The binder covered a patch of helix and loop, edged by a little strand, on a DUF3489 domain-containing protein from Hyphomicrobiales. This surface combined leucine, alanine and isoleucine side chains with charged residues and exposed backbone. Everything below, structures and outcomes alike, came from prediction, and no binding was measured.

Target sequence: MPKFTRHQSKTKSLSRKSGGPSLTKTDGLLKLLARPGGATIDELAKAAGWQLHSVRGFLAGHVRKKLGLSLSSEKAPGSDRRYSIK

Starting binder, a 115-residue nanobody (VHH): QVQLQESGGGLVQAGGSLRLSCAASGSISGILAMTWYRQAPGKQREWVATMNGRGKLSYASSVEGRFTLSRDNAKNTVYLQMNSLKPEDTAVYYCNLLQRGASYWGQGTQVTVSS

Here is the predicted structure of the unmutated complex.
Amino acid sequence: MPKFTRHQSKTKSLSRKSGGPSLTKTDGLLKLLARPGGATIDELAKAAGWQLHSVRGFLAGHVRKKLGLSLSSEKAPGSDRRYSIK
Amino acid sequence: QVQLQESGGGLVQAGGSLRLSCAASGSISGILAMTWYRQAPGKQREWVATMNGRGKLSYASSVEGRFTLSRDNAKNTVYLQMNSLKPEDTAVYYCNLLQRGASYWGQGTQVTVSS
């Protein structure tokens, strides 16, 4: 009584469709933000292949609102601002 | 390294309940967030709910009021209580753990809600 075949299976973590950003790219950005030095907006955009405004939306929407994480930002003179998860 | 084990999935009729578990073991150091995602066949994986490292809970609007996160700190385990299940909740549910410098995923647990 094999209900539904046993065939399942291999598409899950590789699938991505239209709509919002891929979770694979989202995971990569979170890893960068979680490392000790964090990342600049440009580094995040380059890693995801996104426009700068999409990265800023990700920080506000996904990171701060959905995941509830705090971001710190620091800017040394002469350097770009770096964001990291506290 | 960290291992995540999801459990608690299954087949249930619409209106029913299930409780999913995500147990984390290994070299856990400073959890920033534990998150449930789900993916229905042919669709993008979507965010469901997150508990951050300070215990703040956040839910997707499609599940708020029906799903509840909780945690057993002694076991590094979060639970997702899913009530009032609908066929639209049918998906593989994945747990994610974000800690300093690393992100880990479980293998997923299938939830099927029949009408």

Residues were numbered sequentially along each chain, not by an antibody scheme. At the start, the nanobody's CDR2 loop lay against target Lys66, Leu67 and Gly68, while CDR3 followed the helix from target Asp27 to Ala34. Every change was made in the binder, and each candidate was compared with the working design, the best one so far.

## Candidate 1: Asn52→His

Following Asn52→His in CDR2, predicted binding was greatly reduced. The asparagine had hydrogen-bonded to the backbone of target Gly68, whereas histidine rested against target Leu69. Binder Ser58 also lost its bond to the backbone of target Lys66. New packing against target Pro36 and Leu23 apparently could not replace these polar anchors.

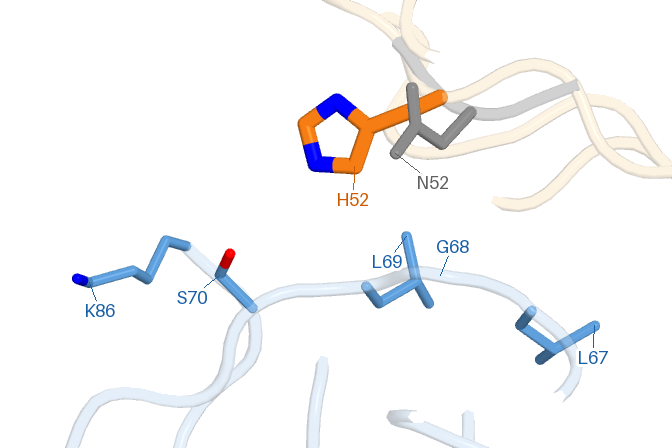
Asn52→His near target Gly68 and Leu69, with the old side chain in gray, the new one in orange and target residues in blue. Dashes in these pictures mark polar contacts in a single prediction; the text follows the consensus of the predictions, so the two can differ.

## Candidate 2: Gly101→Glu

With Gly101→Glu in CDR3, engagement with the target was expected to be impaired. Glycine had formed a backbone-to-backbone hydrogen bond with target Ala34. Glutamate lay against target Arg35 and Pro36 instead, without a salt bridge, so the loop seemed to have traded a close fit for less useful contact.

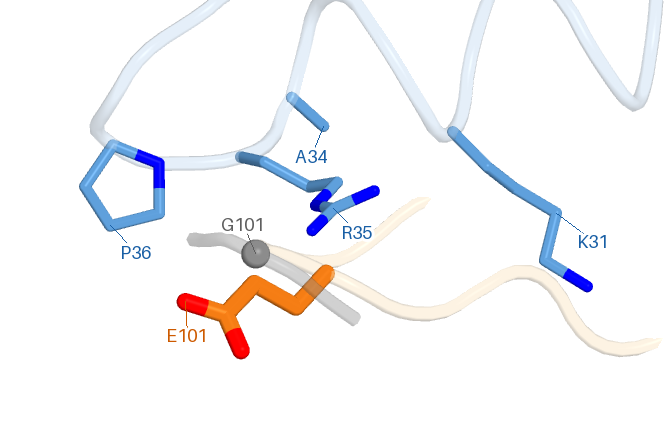
Gly101→Glu beside target Ala34, Arg35 and Pro36.

## Candidate 3: Lys56→Arg

Applied to the working design, Lys56→Arg in CDR2 favored binding in the model. Lysine had made no lasting contact, and arginine, also positively charged, only grazed target Gly68 as the binder repositioned. So light a touch did not explain the gain. This candidate became the working design.

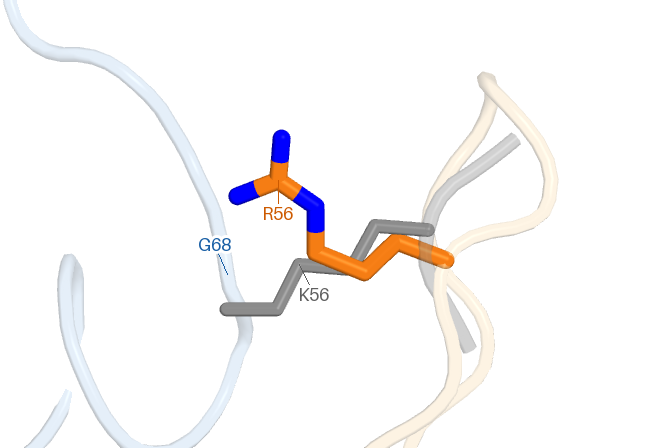
Lys56→Arg near target Gly68.

## Candidate 4: Gly53→Ser

After Gly53→Ser in CDR2, computed binding was reduced. Neither residue held a contact with the target. The binder moved, bringing its Leu32 against target Ala34 and its Trp47 against target Leu67, but these additions left the decline unexplained.

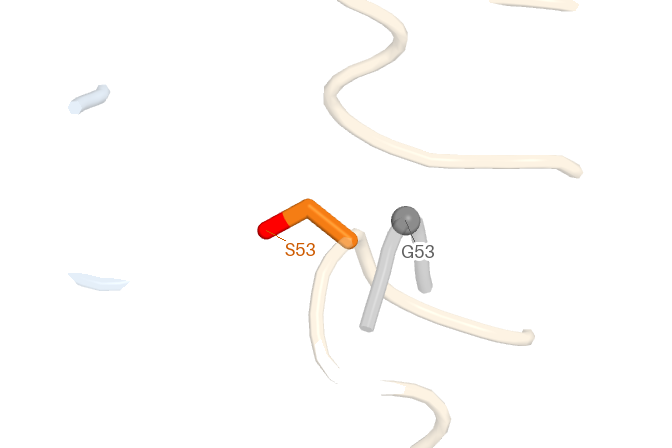
Gly53→Ser, with no target residue close enough to be drawn.

## Candidate 5: Asn52→Leu and Ser103→Arg

When the binder took on Asn52→Leu in CDR2 and Ser103→Arg in CDR3, its predicted engagement was severely impaired, and it could not be placed reliably on the target. Leucine had no polar side-chain group to continue the bond to target Gly68. Serine had bonded to target Asp27 and lain against target Lys31, where a long, positive arginine might have been crowded or repelled. The two effects could not be separated.

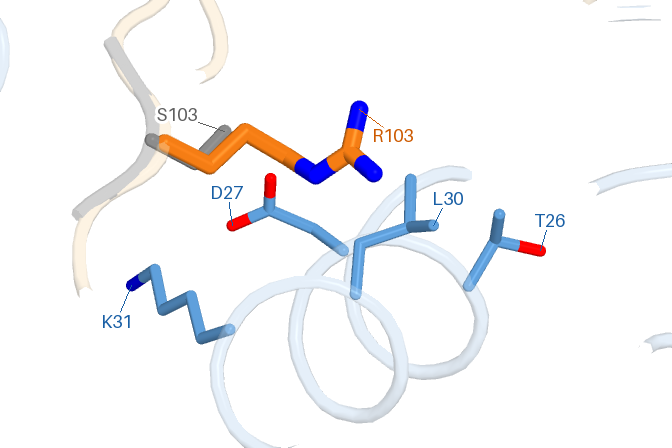
Ser103→Arg near target Asp27 and Lys31, with the variant laid onto the earlier design's pose.

## Candidate 6: Gly101→Ser

Gly101→Ser was predicted to disfavor binding. The backbone bond to target Ala34 disappeared, the binder shifted, and serine found no stable partner. Since a small side chain had disrupted this bond just as glutamate had, the CDR3 turn probably depended on glycine's compactness or backbone freedom.

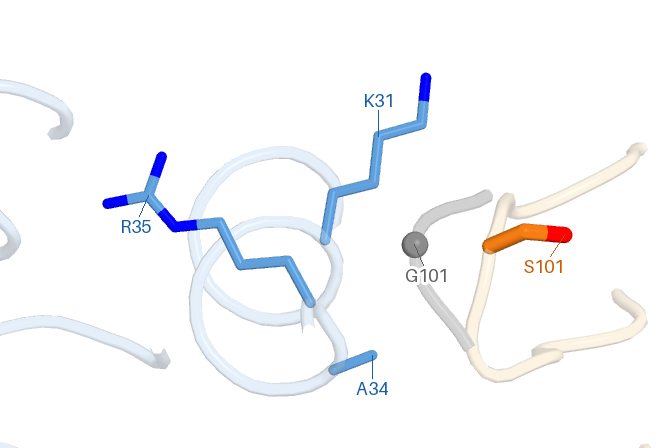
Gly101→Ser beside target Lys31, Ala34 and Arg35.

## Candidate 7: Tyr104→His

Following Tyr104→His in CDR3, modelled binding was essentially unaltered. Neither ring engaged the target consistently, which may explain the tolerance. Binder Leu32 reached target Ala34 in an adjusted pose, but the working design was retained.

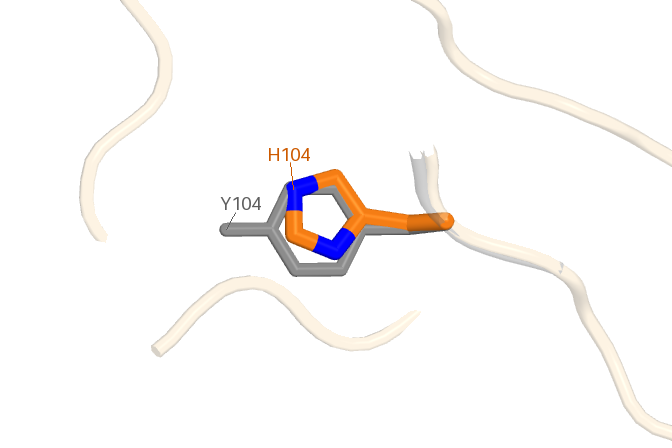
Tyr104→His, with the old binder laid onto the new pose and no target residue close enough to be drawn.

## Candidate 8: Leu98→Val

With Leu98→Val in CDR3, engagement was expected to be badly impaired. Leucine had made hydrophobic contact with target Leu30. In the displaced binder, valine only brushed target Leu69 and Ile85, and binder Ser103 left target Lys31. Valine was likely too short to fill this nonpolar space.

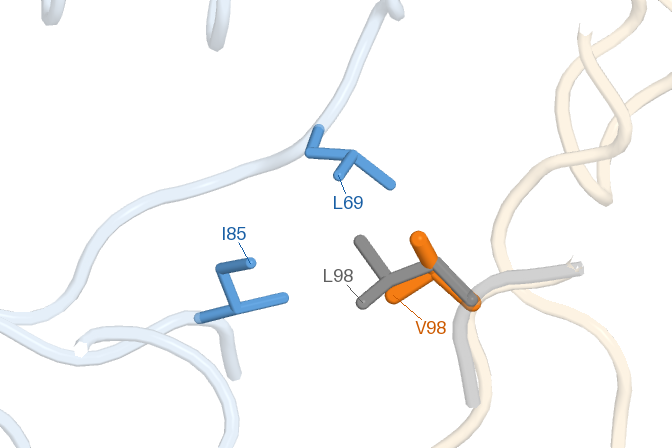
Leu98→Val near target Leu69 and Ile85, with the old binder laid onto the new pose.

## Candidate 9: Gly101→Leu

Applied to the working design, Gly101→Leu disfavored predicted binding. Leucine leaned on target Pro36, but the backbone bond to target Ala34 was again lost. As the binder resettled, its Arg45 gained a salt bridge with target Asp27, while its Ser103 lost the bond to that aspartate and its Leu98 left target Leu30. Charged, polar and hydrophobic replacements had now all fared worse than glycine.

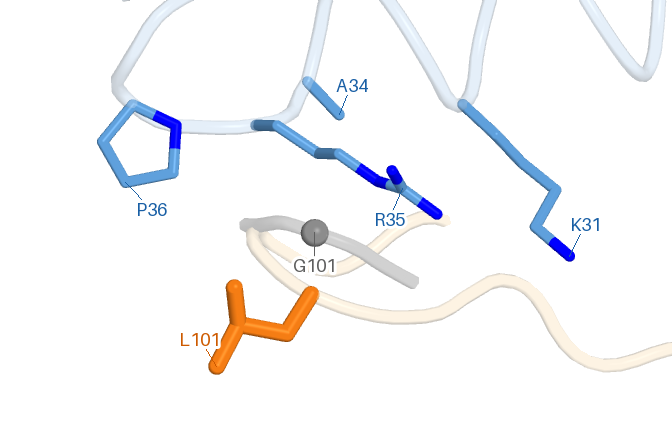
Gly101→Leu beside target Ala34, Arg35 and Pro36.

## Candidate 10: Asn96→Phe

Following Asn96→Phe at the base of CDR3, computed binding was reduced. Asparagine had only skimmed target Asp27, while phenylalanine pressed against both it and target Leu30, and the binder moved. The added contact may have come at the cost of covering a charged carboxylate with a nonpolar ring.

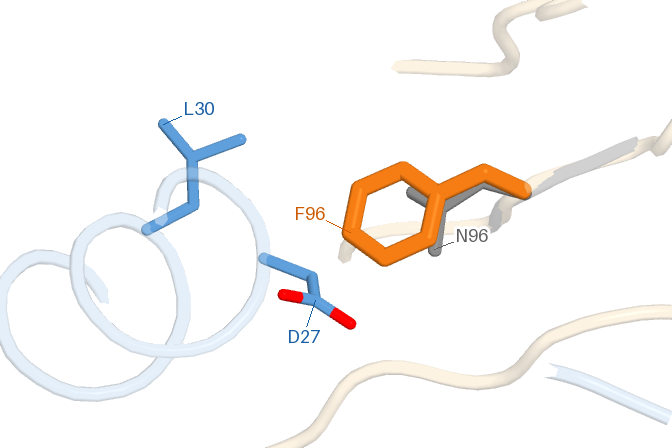
Asn96→Phe near target Asp27 and Leu30, with the old binder laid onto the new pose.

## Candidate 11: Thr50→Trp

Once the binder took on Thr50→Trp in CDR2, its expected engagement fell sharply, and no dependable bound arrangement emerged. Threonine had sat against target Leu67. Although tryptophan can suit a leucine neighbor, its large ring probably had no room here.

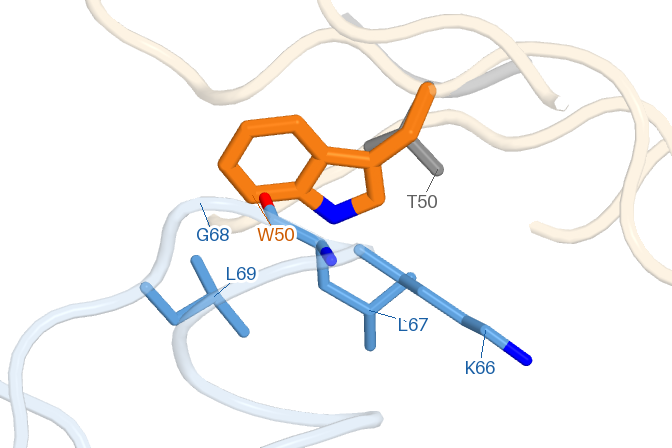
Thr50→Trp near target Lys66 to Leu69, with the variant laid onto the earlier design's pose.

## Candidate 12: Thr35→Ser

Thr35→Ser in CDR1 was roughly neutral for predicted binding. Both side chains made only glancing contact with target Leu67, so threonine's extra methyl group seemed to contribute little. The change was not kept.

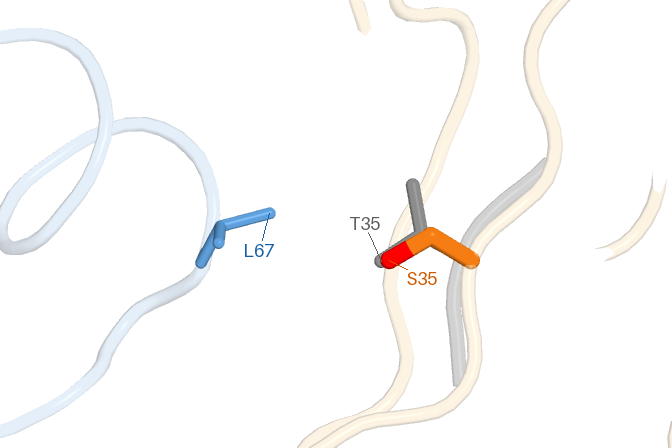
Thr35→Ser beside target Leu67.

## Candidate 13: Asn52→Phe and Ser58→Arg

After Asn52→Phe and Ser58→Arg, both in CDR2, predicted binding was greatly reduced and the binder's placement became uncertain. The original residues had hydrogen-bonded to the target backbone at Gly68 and Lys66, respectively. Bulkier side chains may have kept CDR2 from approaching that stretch, though neither change could be blamed individually.

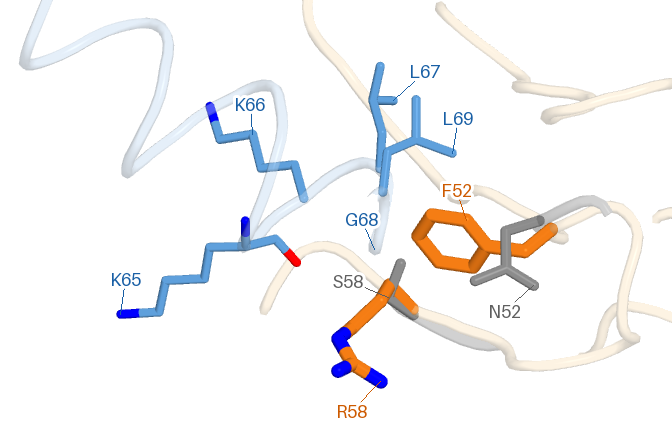
Asn52→Phe and Ser58→Arg near target Lys65 to Leu69, with the variant laid onto the earlier design's pose.

## Candidate 14: Arg100→Asp

With Arg100→Asp in CDR3, engagement was predicted to be strongly impaired. Arginine had hydrogen-bonded to the backbone of target Ala34 and Ile85. In a shifted pose, aspartate merely grazed target Ala34, Arg35 and Pro36. Its short, negative side chain cannot donate hydrogen bonds to backbone carbonyls as arginine's can, which plausibly accounted for the loss.

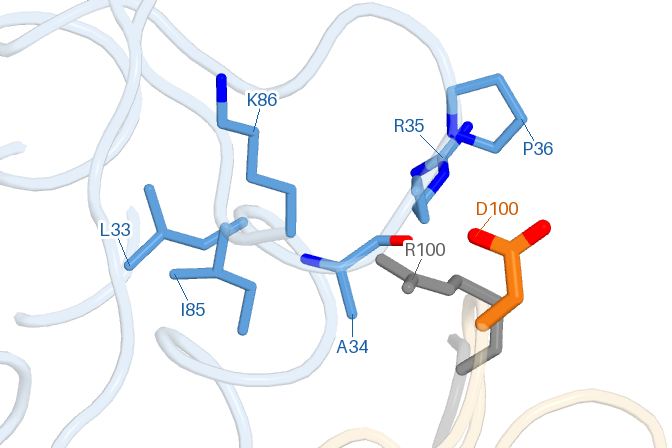
Arg100→Asp near target Ala34, Arg35, Pro36 and Ile85.

## Candidate 15: Ala33→Gly

Applied to the working design, Ala33→Gly in CDR1 favored modelled binding. Both residues made only faint contact with target Leu69, but the binder reseated. Its Leu32 gained target Ala34 and Lys86, and its Arg45 met target Pro21. Meanwhile binder Ser58 lost its bond to target Lys66, and binder Ser103 left target Asp27 and Lys31. Removing the methyl group may have allowed a better overall fit. This became the working design, with Lys56→Arg carried along.

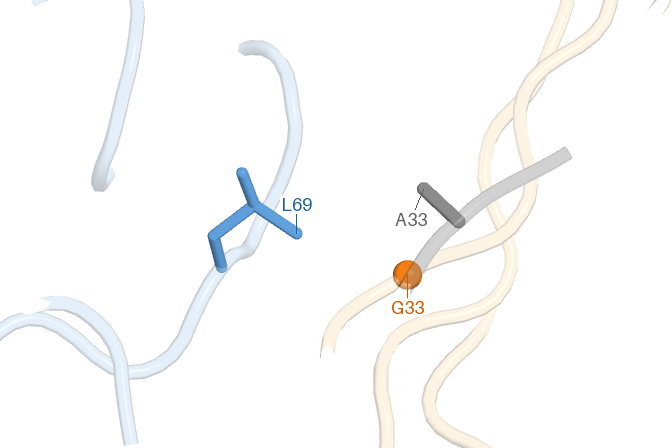
Ala33→Gly beside target Leu69.

## Candidate 16: Leu32→Trp

Following Leu32→Trp in CDR1, computed binding dropped steeply. Tryptophan touched the same target residues as leucine had: Ala34, Ile85 and Lys86. However, binder Arg45, Trp47 and Asn52 lost their packing against target Pro21, Leu67 and Leu69, respectively, although binder Ser58 recovered its backbone bond. The larger ring appeared to lever the binder away from its other contacts.

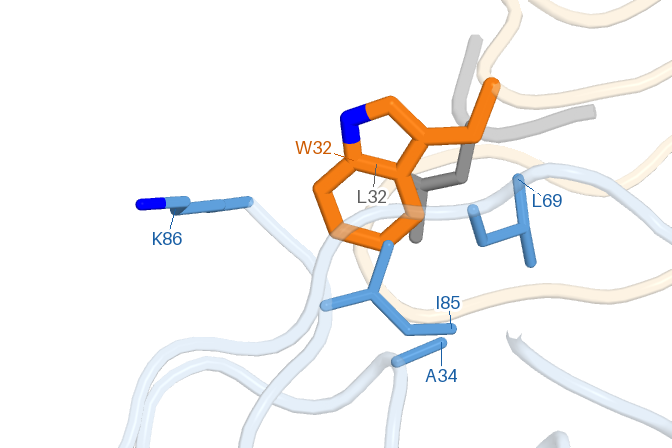
Leu32→Trp near target Ala34, Ile85 and Lys86.

## Candidate 17: Leu98→Phe

When the binder took on Leu98→Phe, its predicted engagement was severely impaired, leaving no trustworthy model of the complex. Leucine had nestled against target Leu30 and Ala34. Together with the earlier valine result, this suggested that the site required a particular size and shape as well as hydrophobicity.

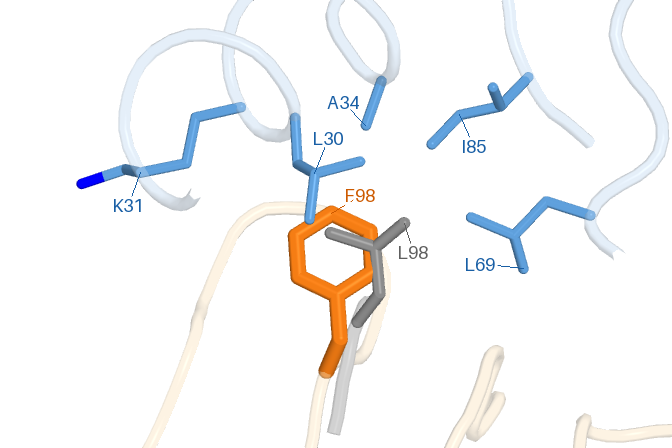
Leu98→Phe near target Leu30, Lys31 and Ala34.

## Candidate 18: Gly30→Asn and Gly53→Ser

Together, Gly30→Asn in CDR1 and Gly53→Ser in CDR2 favored predicted binding. Binder position 30 had no persistent target contact before or after, while Ser53 formed a hydrogen bond to the backbone of target Lys86, which glycine had not made. The same serine had been unfavorable in candidate 4, so the reseating after Ala33→Gly may have brought it within reach. Neither change was tested alone on this background, and the credit could not be divided. Both were kept.

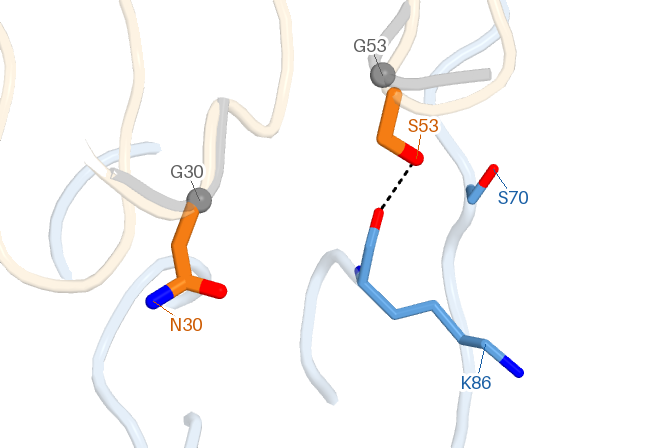
Gly53→Ser and Gly30→Asn, with target Ser70 and Lys86 drawn.

## The resulting design and the target's preferences

Candidate 18 was the best design overall, carrying Gly30→Asn, Ala33→Gly, Gly53→Ser and Lys56→Arg. Its predicted binding was far better than the starting nanobody's, and its interface was modelled with confidence.

Final sequence: QVQLQESGGGLVQAGGSLRLSCAASGSISNILGMTWYRQAPGKQREWVATMNSRGRLSYASSVEGRFTLSRDNAKNTVYLQMNSLKPEDTAVYYCNLLQRGASYWGQGTQVTVSS

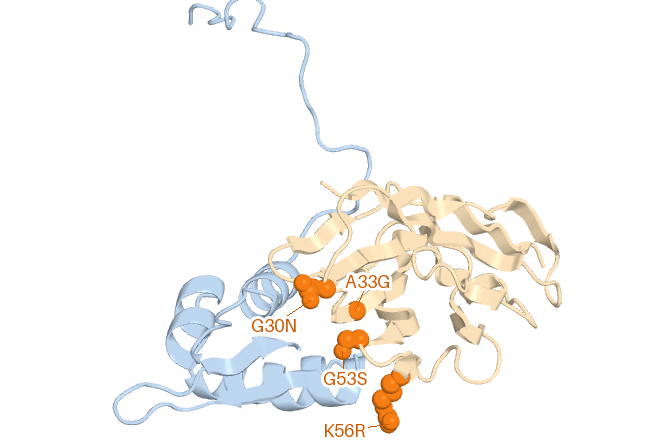
The whole final complex, with the target in pale blue, the binder in pale orange and the side chains that differ from the start as orange spheres.

The predictions favored a binder that hydrogen-bonded to the target's exposed backbone. Binder Arg100 supplied a long donor for target Ala34 and Ile85, and binder Gly101 bonded to that alanine through its own backbone. Compact polar side chains, binder Asn52 and Ser53, served target Gly68 and Lys86, the serine only in the later background.

The nonpolar patches favored moderate size: leucine at binder positions 32 and 98 around target Ala34, and threonine at binder position 50 against target Leu67. Framework residues completed the interface, though none was varied. Binder Trp47 covered target Lys66 and Leu67, binder Arg45 formed a salt bridge with target Asp27, and binder Tyr94, Trp105 and Gln107 lined the target loop from Gly19 to Leu23.

The predictions argued against large aromatic rings at binder positions 32, 50, 96 and 98, a shorter side chain at 98, an acid at 100, and replacing Asn52 or Gly101. They favored keeping those anchors and making modest changes around them, such as glycine at binder position 33 and arginine at 56.